Q: The starting design is a 78-residue helical minibinder, and its target is large ribosomal subunit protein uL10 from Xylella fastidiosa.

Target: MALNIFQKQEVVEELAGVATKAHSLIVAEYAGITVSQMTAMRKQARESGVYLKVVKNKLAARALGDTEYAVIKEKLIGPLLYAFSLEDPGAAGRLIKEFSKKHDKLKSKTVSLGGVLYPAGHVDVLASLPTRLQALAMLARVLSEPVTLFARAIKAVADDKSETVAVSAPEASQA

Starting design: MSEERRRAIREAPRIIARAARIVLALKRMKDKGRRKRLVRALLRILDRKEREYKRLGVMKYDFMVVYLKKNLRRILAR

Backbone model:
């Protein structure tokens, strides 16, 4: 059924709202996916914290134009599925990767994270991301060394004559 | 380029872990003005690292830097 102007605006507003909360977006081609397969994918998406929606490209472009996902607009060709990771940045990647293995008609087209556009092959990388900042903090055994790279940030604050620099980045050994 | 890329891969875990620890500390910082200035300074550093990792094709660490930047921008938006 064709959407009237009010229904189109509701879709635009819903999608824009989701985009402001989302950590990442995957856009995928879904032609050839059956209704049964789509229903299964939607169920798994709900369980995994992924917002999954089929949206007309013009409505998606309007909804996402003022968001960090505006970069995808040149990729909006053909019938597309939009998968937003809501709780962790890799959720949509894991969902799409898993379903693509079972159903070769589901093909990733592009990935967007942090206002940047990535090729379809990056779905696998997104699926492998640590889920929280604490996991990233544990990537290496970091003894509180003053990495020269970050010294500029600390010095800039000190030059502003702040009485307390509350950045807890004590000295650490070189490694 | 191959040696530069290998060096970046060796160093990236420490750089990412350090940046993540700083982001966690900034989320707890009480002084909003000082926090904002430090967030902006760290964003400039991470912008440079993101460009470096993209140029060298270090995809996993590129994503991690982008994720860190997103967390920092959210601190600024509060």
């Amino acid at each position: 059924m064709a959407l009237n102007i009010f229904q189109k605006q509701e879709v635009v507003e819903e999608l824009a709202g989701v985009a402001t909360k989302a950590h990442s977006l995957i856009v995928a081609e879904y032609a050839g996916i059956t209704v049964s397969q789509m229903t299964a994918m939607r169920k798994q998406a709900r369980e995994s914290g992924v917002y999954l929606k089929v949206v007309k490209n013009k409505l998606a472009a309007r909804a996402l134009g003022d968001t960090e996902y505006a970069v995808i607009k040149e990729k909006l060709i053909g019938p597309l599925l939009y998968a937003f990771s809501l709780e962790d940045p890799g959720a949509a990647g894991r969902l799409i990767k898993e379903f693509s293995k079972k159903h070769d008609k589901l093909k990733s087209k592009t990935v967007s994270l942090g206002g940047v556009l990535y090729p379809a092959g990056h779905v696998d990388v997104l699926a492998s991301l640590p889920t929280r900042l604490q996991a990233l903090a544990m990537l290496a055994r970091v003894l509180s060394e003053p990495v020269t790279l970050f010294a500029r940030a600390i010095k800039a604050v000190a030059d502003d004559k702040s009485e307390t620099v509350a950045v807890s980045a004590p000295e650490a050994s070189q490694a | 380029m191959s040696e530069e890329r290998r060096r970046a891969i060796r160093e990236a875990p420490r750089i990412i872990a350090r940046a993540a620890r700083i982001v966690l500390a900034l989320k707890r910082m009480k002084d909003k003005g000082r926090r904002k200035r430090l967030v902006r300074a760290l964003l400039r550093i991470l912008d440079r690292k993101e460009r470096e990792y993209k140029r060298l094709g270090v995809m996993k660490y590129d994503f991690m830097v982008v994720y860190l930047k997103k967390n920092l921008r959210r601190i600024l938006a509060r």

How does the binder sit on the target?

A: It has no position that can be modelled with confidence. All structures and binding outcomes here come from computation rather than measurement.

Q: The first design changes Leu38 to Ala and Ile45 to Val in the binder's second helix, where neither has dependable contacts. Gain, loss, or wash?

A: A predicted wash. Trimming these hydrophobic side chains leaves the placement uncertain, and the starting design stays.

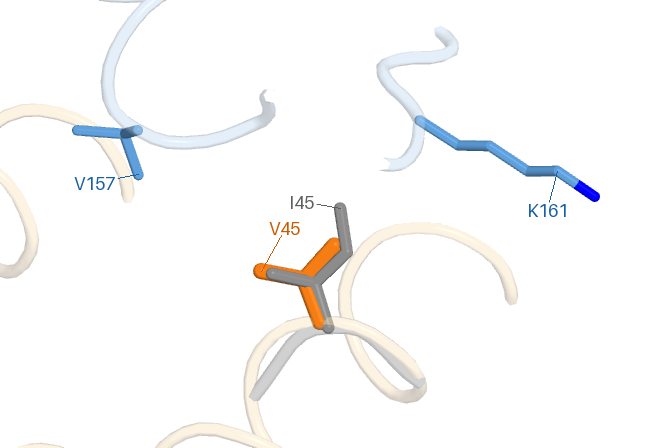
Binder Ile45 to Val, with the earlier binder overlaid on the new pose, the old side chain gray, the new one orange, and target Val157 and Lys161 blue. Only one of the repeated predictions is pictured each time, with dashes for its possible hydrogen bonds; the text follows the consensus of the predictions, so the two can differ.

Q: Next are binder Ile45 to Met and, in the third helix, Asp62 to Trp, again with no established contacts. Is it correct that this outperforms the starting design?

A: Incorrect; it is predicted to underperform, and both edits are dropped. There is still no reliable interface to explain why.

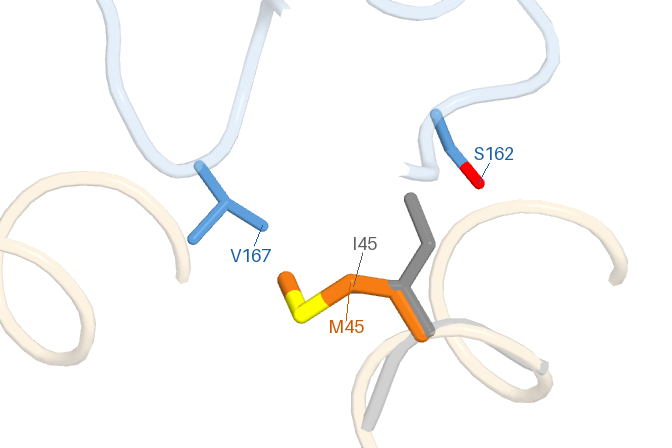
Binder Ile45 to Met, with the earlier binder overlaid on the new pose, beside target Ser162 and Val167.

Q: Does changing binder Asp62 to His, on its own, undermine the starting design?

A: No, predicted binding improves greatly, making this the best design so far. The binder now has a defined position, with His62 lying against target Tyr118 and hydrogen bonding to it. A compact ring that offers both packing and polar contact plausibly suits tyrosine.

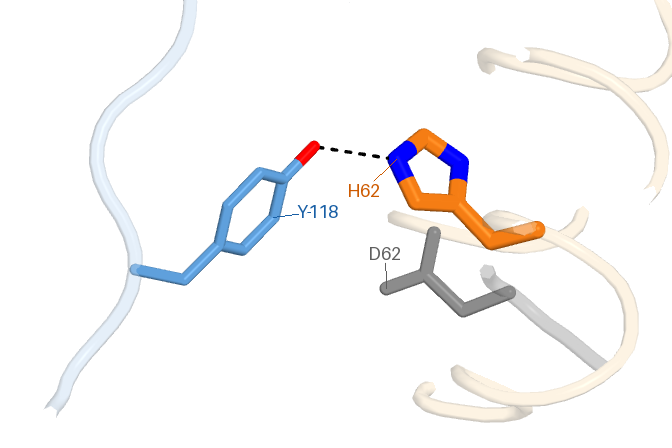
Binder Asp62 to His, with target Tyr118.

Q: Keeping His62, take binder Pro13 to Glu and Lys54 to Arg. Pro13, in the first helix, rests on target Leu139, while Lys54, in the second, grazes target Val116. Does this make a better binder?

A: No, a far worse one in the prediction. Glu13 finds no steady partner, and Arg54 still only grazes Val116. The binder shifts, and its Ile16 leaves target Leu136 and Leu139. Giving up that hydrophobic packing with little in return may be the cost, though the edits are not separated here.

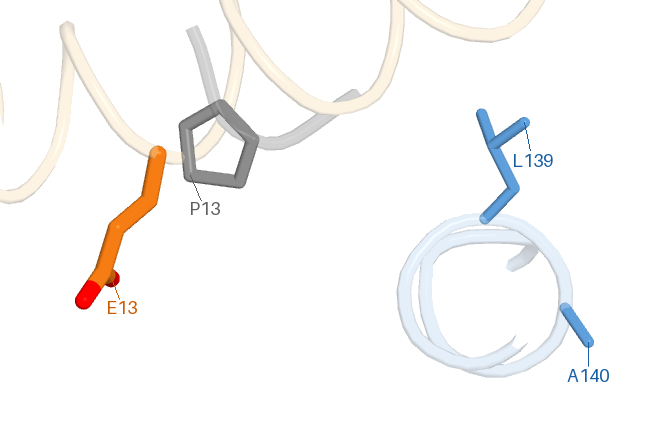
Binder Pro13 to Glu, with target Leu139 and Ala140.

Q: Now binder Ile22 to Ala and Val58 to Leu. Ile22, in the first helix, meets target Phe150 and Ile154, while Val58 sits in a loop without a steady partner. Does binding go down?

A: No, it is predicted to stay about level, and neither edit is kept. Ala22 only brushes Phe150, but binder Leu42 now meets both target residues, which may compensate. Leu58 remains unengaged.

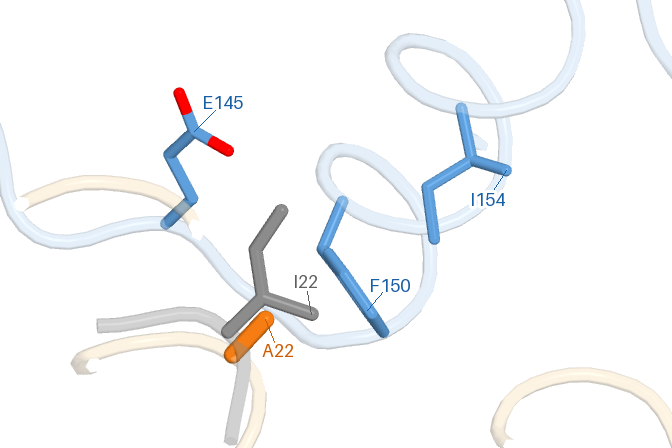
Binder Ile22 to Ala, with target Glu145, Phe150 and Ile154.

Q: Consider binder Ala17 to Leu and Lys60 to Leu. Ala17, in the first helix, sits against target Ala137 and Ala140. Lys60, in the third, skims target Val125, Ser128 and Leu129. Is the interaction likely to be reinforced?

A: No, it is predicted to be badly undermined, and the binder can no longer be placed reliably. Leucine may be too large for the spot against two alanines, although the Lys60 edit could contribute.

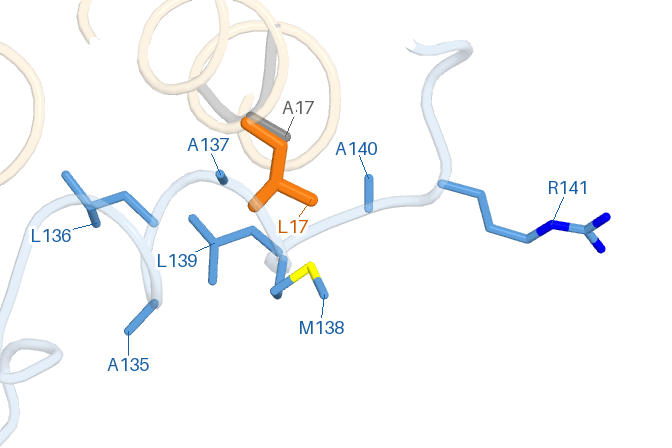
Binder Ala17 to Leu, overlaid on the earlier design's pose, with target Ala135 through Arg141.

Q: What about binder Ala17 to Trp alone, facing those same target alanines: gain, loss, or wash?

A: A large predicted loss. Trp17 makes only glancing contact with target Leu136, Ala137 and Leu139. Binder Arg21 also loses its hydrogen bond to the backbone of target Ala137 and its packing against target Val142. Alanine probably lets the helices approach closely enough for neighboring residues to engage.

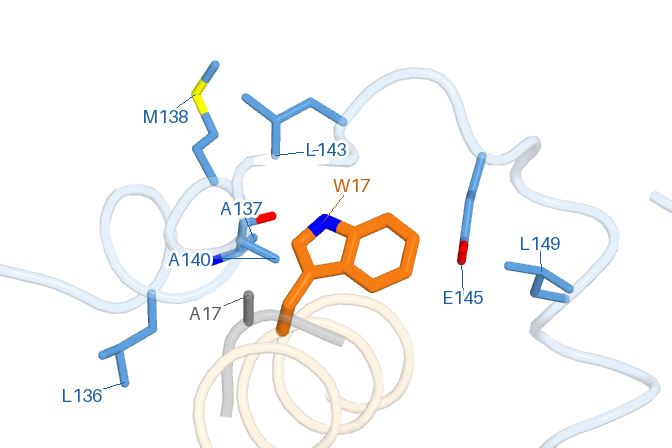
Binder Ala17 to Trp, with target residues including Leu136, Ala137 and Ala140.

Q: Next come binder Arg21 to Leu and Ile22 to Phe. Arg21 has those contacts with target Ala137 and Val142, and Ile22 meets target Phe150 and Ile154. Is it correct that this outperforms the best design so far?

A: Incorrect; it is predicted to underperform by a wide margin. Leu21 reaches target Leu139, Val142, Leu143 and Phe150, and Phe22 keeps the isoleucine's partners. But the arginine's hydrogen bond is gone, the binder shifts, and its Ile16 and Ala17 lose contacts. The added hydrophobic packing seems to come at the expense of the existing fit.

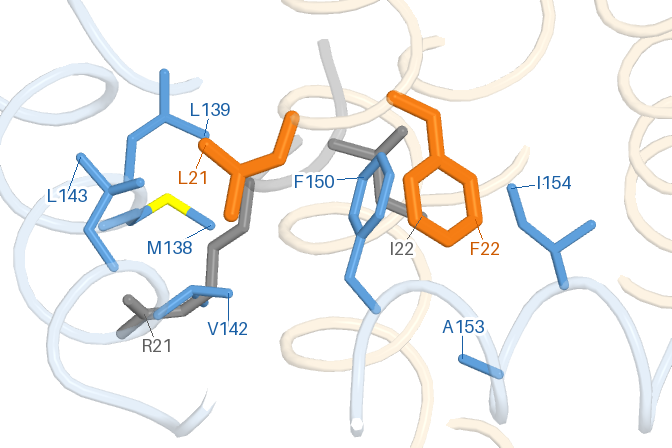
Binder Arg21 to Leu and Ile22 to Phe, with target residues including Leu139, Val142, Phe150 and Ile154.

Q: Also in the binder's first helix, take Ala20 to Asp and Leu24 to Gln. Ala20 lies against target Leu136 and Ala137, and Leu24 against target Leu133. Does this undermine the best design so far?

A: Yes, predicted binding weakens. The binder moves, Asp20 merely brushes target Leu133 and Gln134, and Gln24 has no lasting contact. Polar side chains probably suit this nonpolar patch poorly, since burying them strips away their water.

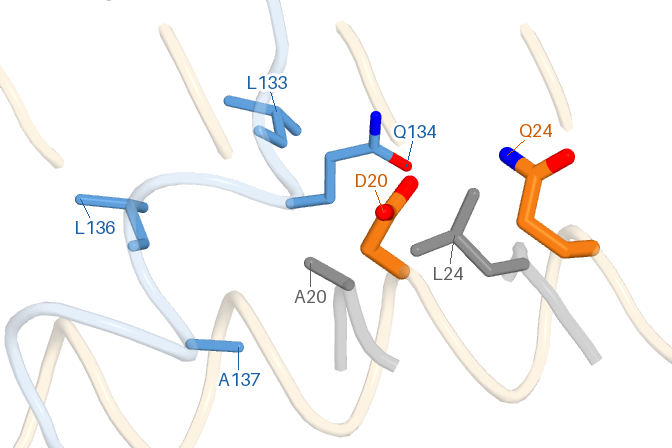
Binder Ala20 to Asp and Leu24 to Gln, with target Leu133, Gln134, Leu136 and Ala137.

Q: In the binder's third helix, change Val66 to Ile and Asn71 to Leu. Val66 touches target Leu113, and Asn71 target Leu133. Does this make a better binder?

A: Yes, the predictions say it does, and both edits join His62 in the best design so far. Ile66 keeps Leu113 and also reaches target Gly114, while Leu71 gives Leu133 a hydrophobic neighbor. Either could explain the gain. Elsewhere, binder Ala19 and Lys49 pick up target Val157 and Ala158, respectively, though binder Tyr67 loses some packing.

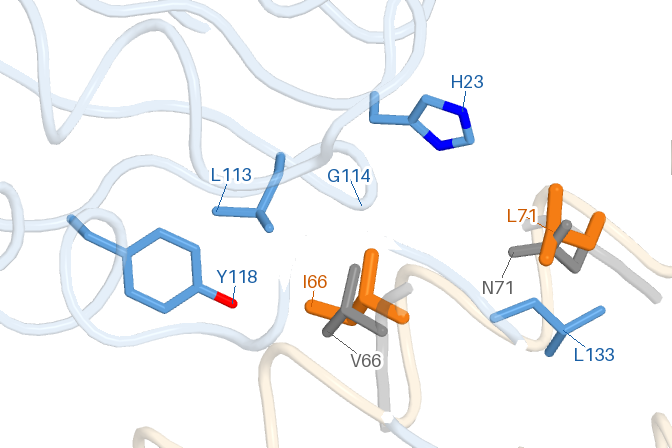
Binder Val66 to Ile and Asn71 to Leu, with target residues including Leu113, Gly114 and Leu133.

Q: From there, take binder Leu38 to Ser and Met64 to Arg. Leu38 meets target Phe150 and Ile154. Met64, in the third helix, nestles among target Leu129, Pro130, Leu136 and Leu139. Does binding go down?

A: Yes, it is predicted to fall sharply. Ser38 hardly reaches the leucine's partners, and Arg64 retains only Pro130 and Leu136. Both edits put polar groups against hydrophobic surfaces, so either may be responsible.

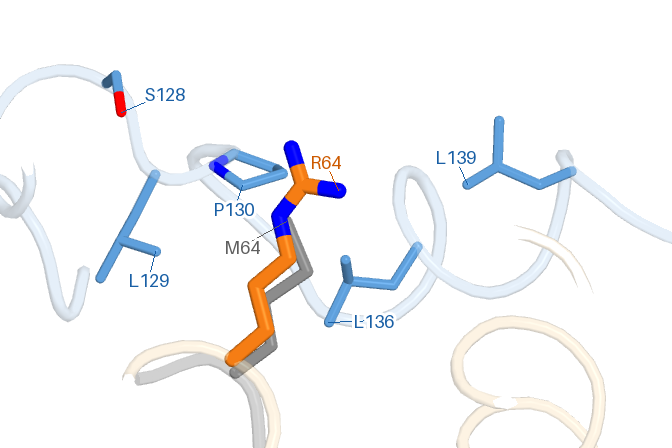
Binder Met64 to Arg, with target Ser128, Leu129, Pro130, Leu136 and Leu139.

Q: Now binder Ala25 to Ser and Leu71 to Phe. Ala25, in the first helix, touches target Phe150, and Leu71 touches target Leu133. Is the interaction likely to be reinforced?

A: No, it is expected to be much weaker. Ser25 loses Phe150. Phe71 stays on Leu133, but binder Tyr67 and Lys70 lose hydrogen bonds to the target backbone at Leu133 and Thr20. The ring may disturb its neighbors, or serine's hydroxyl may be unwelcome beside Phe150.

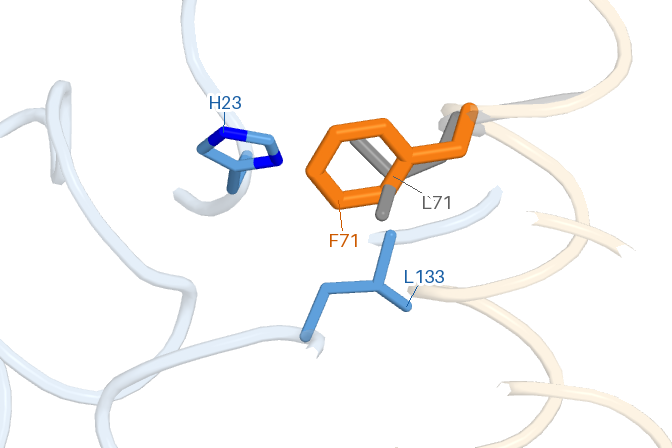
Binder Leu71 to Phe, with target His23 and Leu133.

Q: Binder Pro13 to Glu now comes alone, replacing the proline that rests on target Leu139. Gain, loss, or wash?

A: A predicted loss. Glu13 holds no steady contact, and binder Ile16, Ala17 and Ala19 lose target Leu139, Ala137 and Val157, respectively. By itself, this edit appears to loosen the first helix's hold.

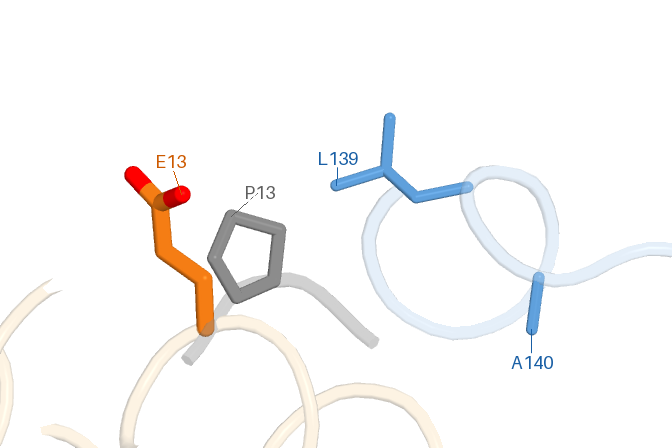
Binder Pro13 to Glu as a single edit, with target Leu139 and Ala140.

Q: Next are binder Ala17 to Phe and Arg44 to Phe. Ala17 now fits against target Ala137, Ala140 and Val142, while Arg44, in the second helix, has no steady partner. Is it correct that this outperforms the best design so far?

A: Incorrect; predicted binding is far worse. Phe17 lands on target Ala135, Phe44 stays unengaged, and the shifted binder loses its Pro13 and Ile16 packing. As with tryptophan, bulk at position 17 is the likely problem.

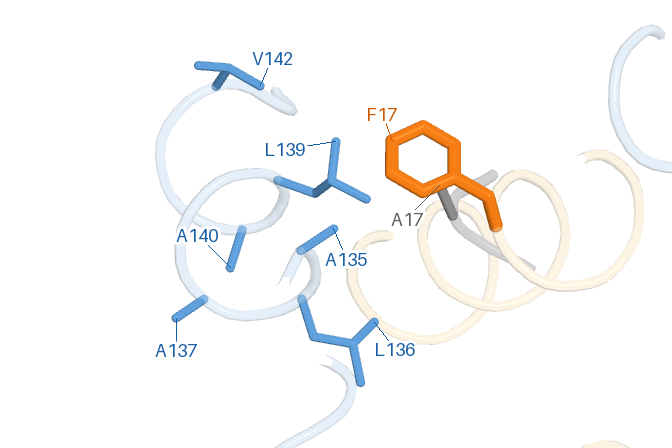
Binder Ala17 to Phe, with target residues including Ala135, Ala137, Ala140 and Val142.

Q: Take binder Ala20 to Ile and Lys49 to Met. Ala20 contacts target Leu136 and Ala137, and Lys49, in the second helix, contacts target Ala158. Does this undermine the best design so far?

A: Yes, severely, according to the prediction. The binder shifts, Ile20 meets target Leu139 instead, and Met49 has no steady contact. Binder Ile16 loses target Leu136 and Leu139. Together with the aspartate design, this suggests position 20 needs to be small as well as nonpolar, though neither edit there appears alone.

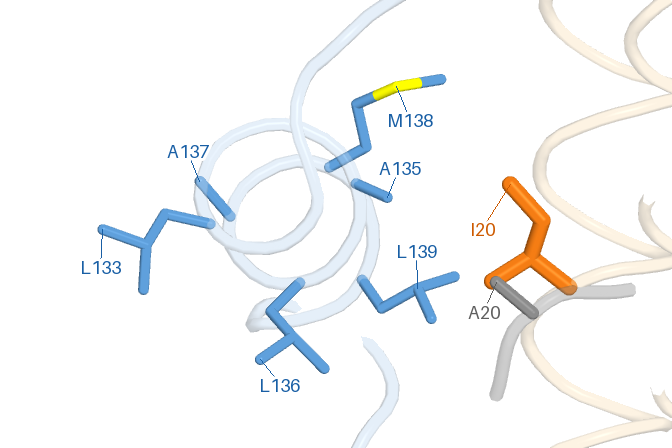
Binder Ala20 to Ile, with target residues including Leu136, Ala137 and Leu139.

Q: Now pair binder Pro13 to Glu with Ile15 to Phe, both in the first helix. Pro13 rests on target Leu139, and Ile15 on target Val157. Does this make a better binder?

A: Yes, it is predicted to, and both edits are kept. The binder shifts, with Phe15 against target Phe150 and Glu13 just brushing target Leu139 and Ala140. Binder Arg18 trades target Ala156 for Pro146, Val147 and Phe150. Since Glu13 alone does worse on the same background, Phe15 makes the difference, perhaps through aromatic packing that reseats the helix. Whether it needs Glu13 is unknown.

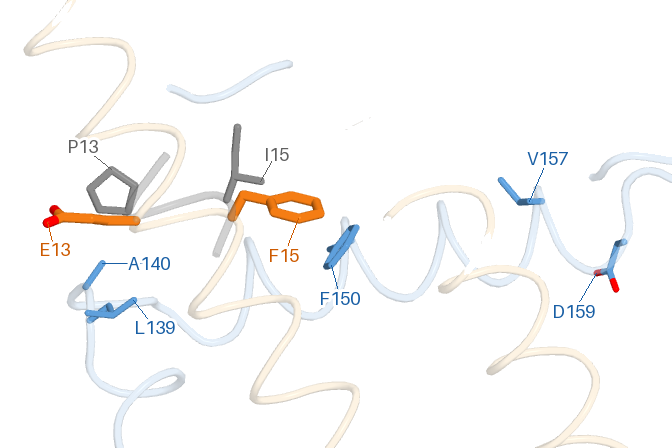
Binder Ile15 to Phe and Pro13 to Glu, with target residues including Leu139, Ala140, Phe150 and Val157.

Q: Which design is best overall?

A: That last one, carrying Pro13 to Glu, Ile15 to Phe, Asp62 to His, Val66 to Ile and Asn71 to Leu. It has a confidently modelled interface and is predicted to bind far better than the start.

Final design: MSEERRRAIREAERFIARAARIVLALKRMKDKGRRKRLVRALLRILDRKEREYKRLGVMKYHFMVIYLKKLLRRILAR

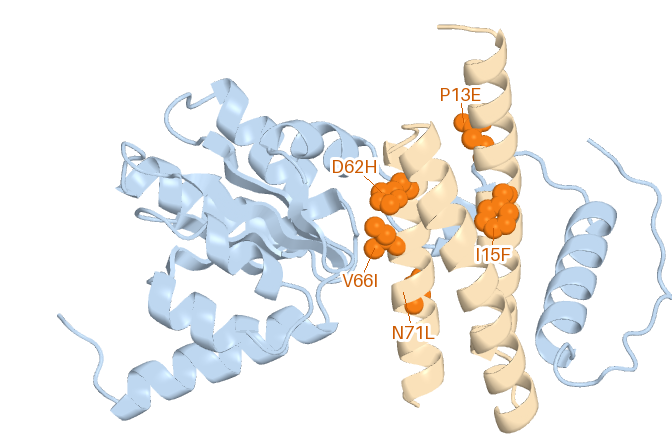
The final complex, with the target pale blue, the binder pale orange, and side chains that differ from the start as orange spheres.

Q: What does this target want from a binder?

A: The predictions favor a closely fitted hydrophobic face supported by polar contacts. On the binder's first helix, that means small alanines at 17 and 20 against target Leu136, Ala137 and Ala140, with Ile16 alongside and Arg21 hydrogen bonding to the target backbone. The target helix bearing Phe150 and Ile154 is covered by the binder's aromatic Phe15, the long side chain of Arg18, and nonpolar Ile22, Leu38 and Leu42.

On the binder's third helix, they favor His62 against target Tyr118, the clearest single gain. Hydrophobic Phe63, Met64, Ile66 and Leu71 cover a target surface that includes Leu113, Leu129 and Leu133, while binder Lys70 and Arg74 form salt bridges with target Glu68 and Glu87.

They disfavor bulk at binder position 17, and Glu13 without Phe15. Less certainly, because the evidence comes from paired edits, they disfavor enlarging binder Ala20, replacing Arg21, putting phenylalanine at 22 or 71, and making 24, 25, 38 or 64 polar.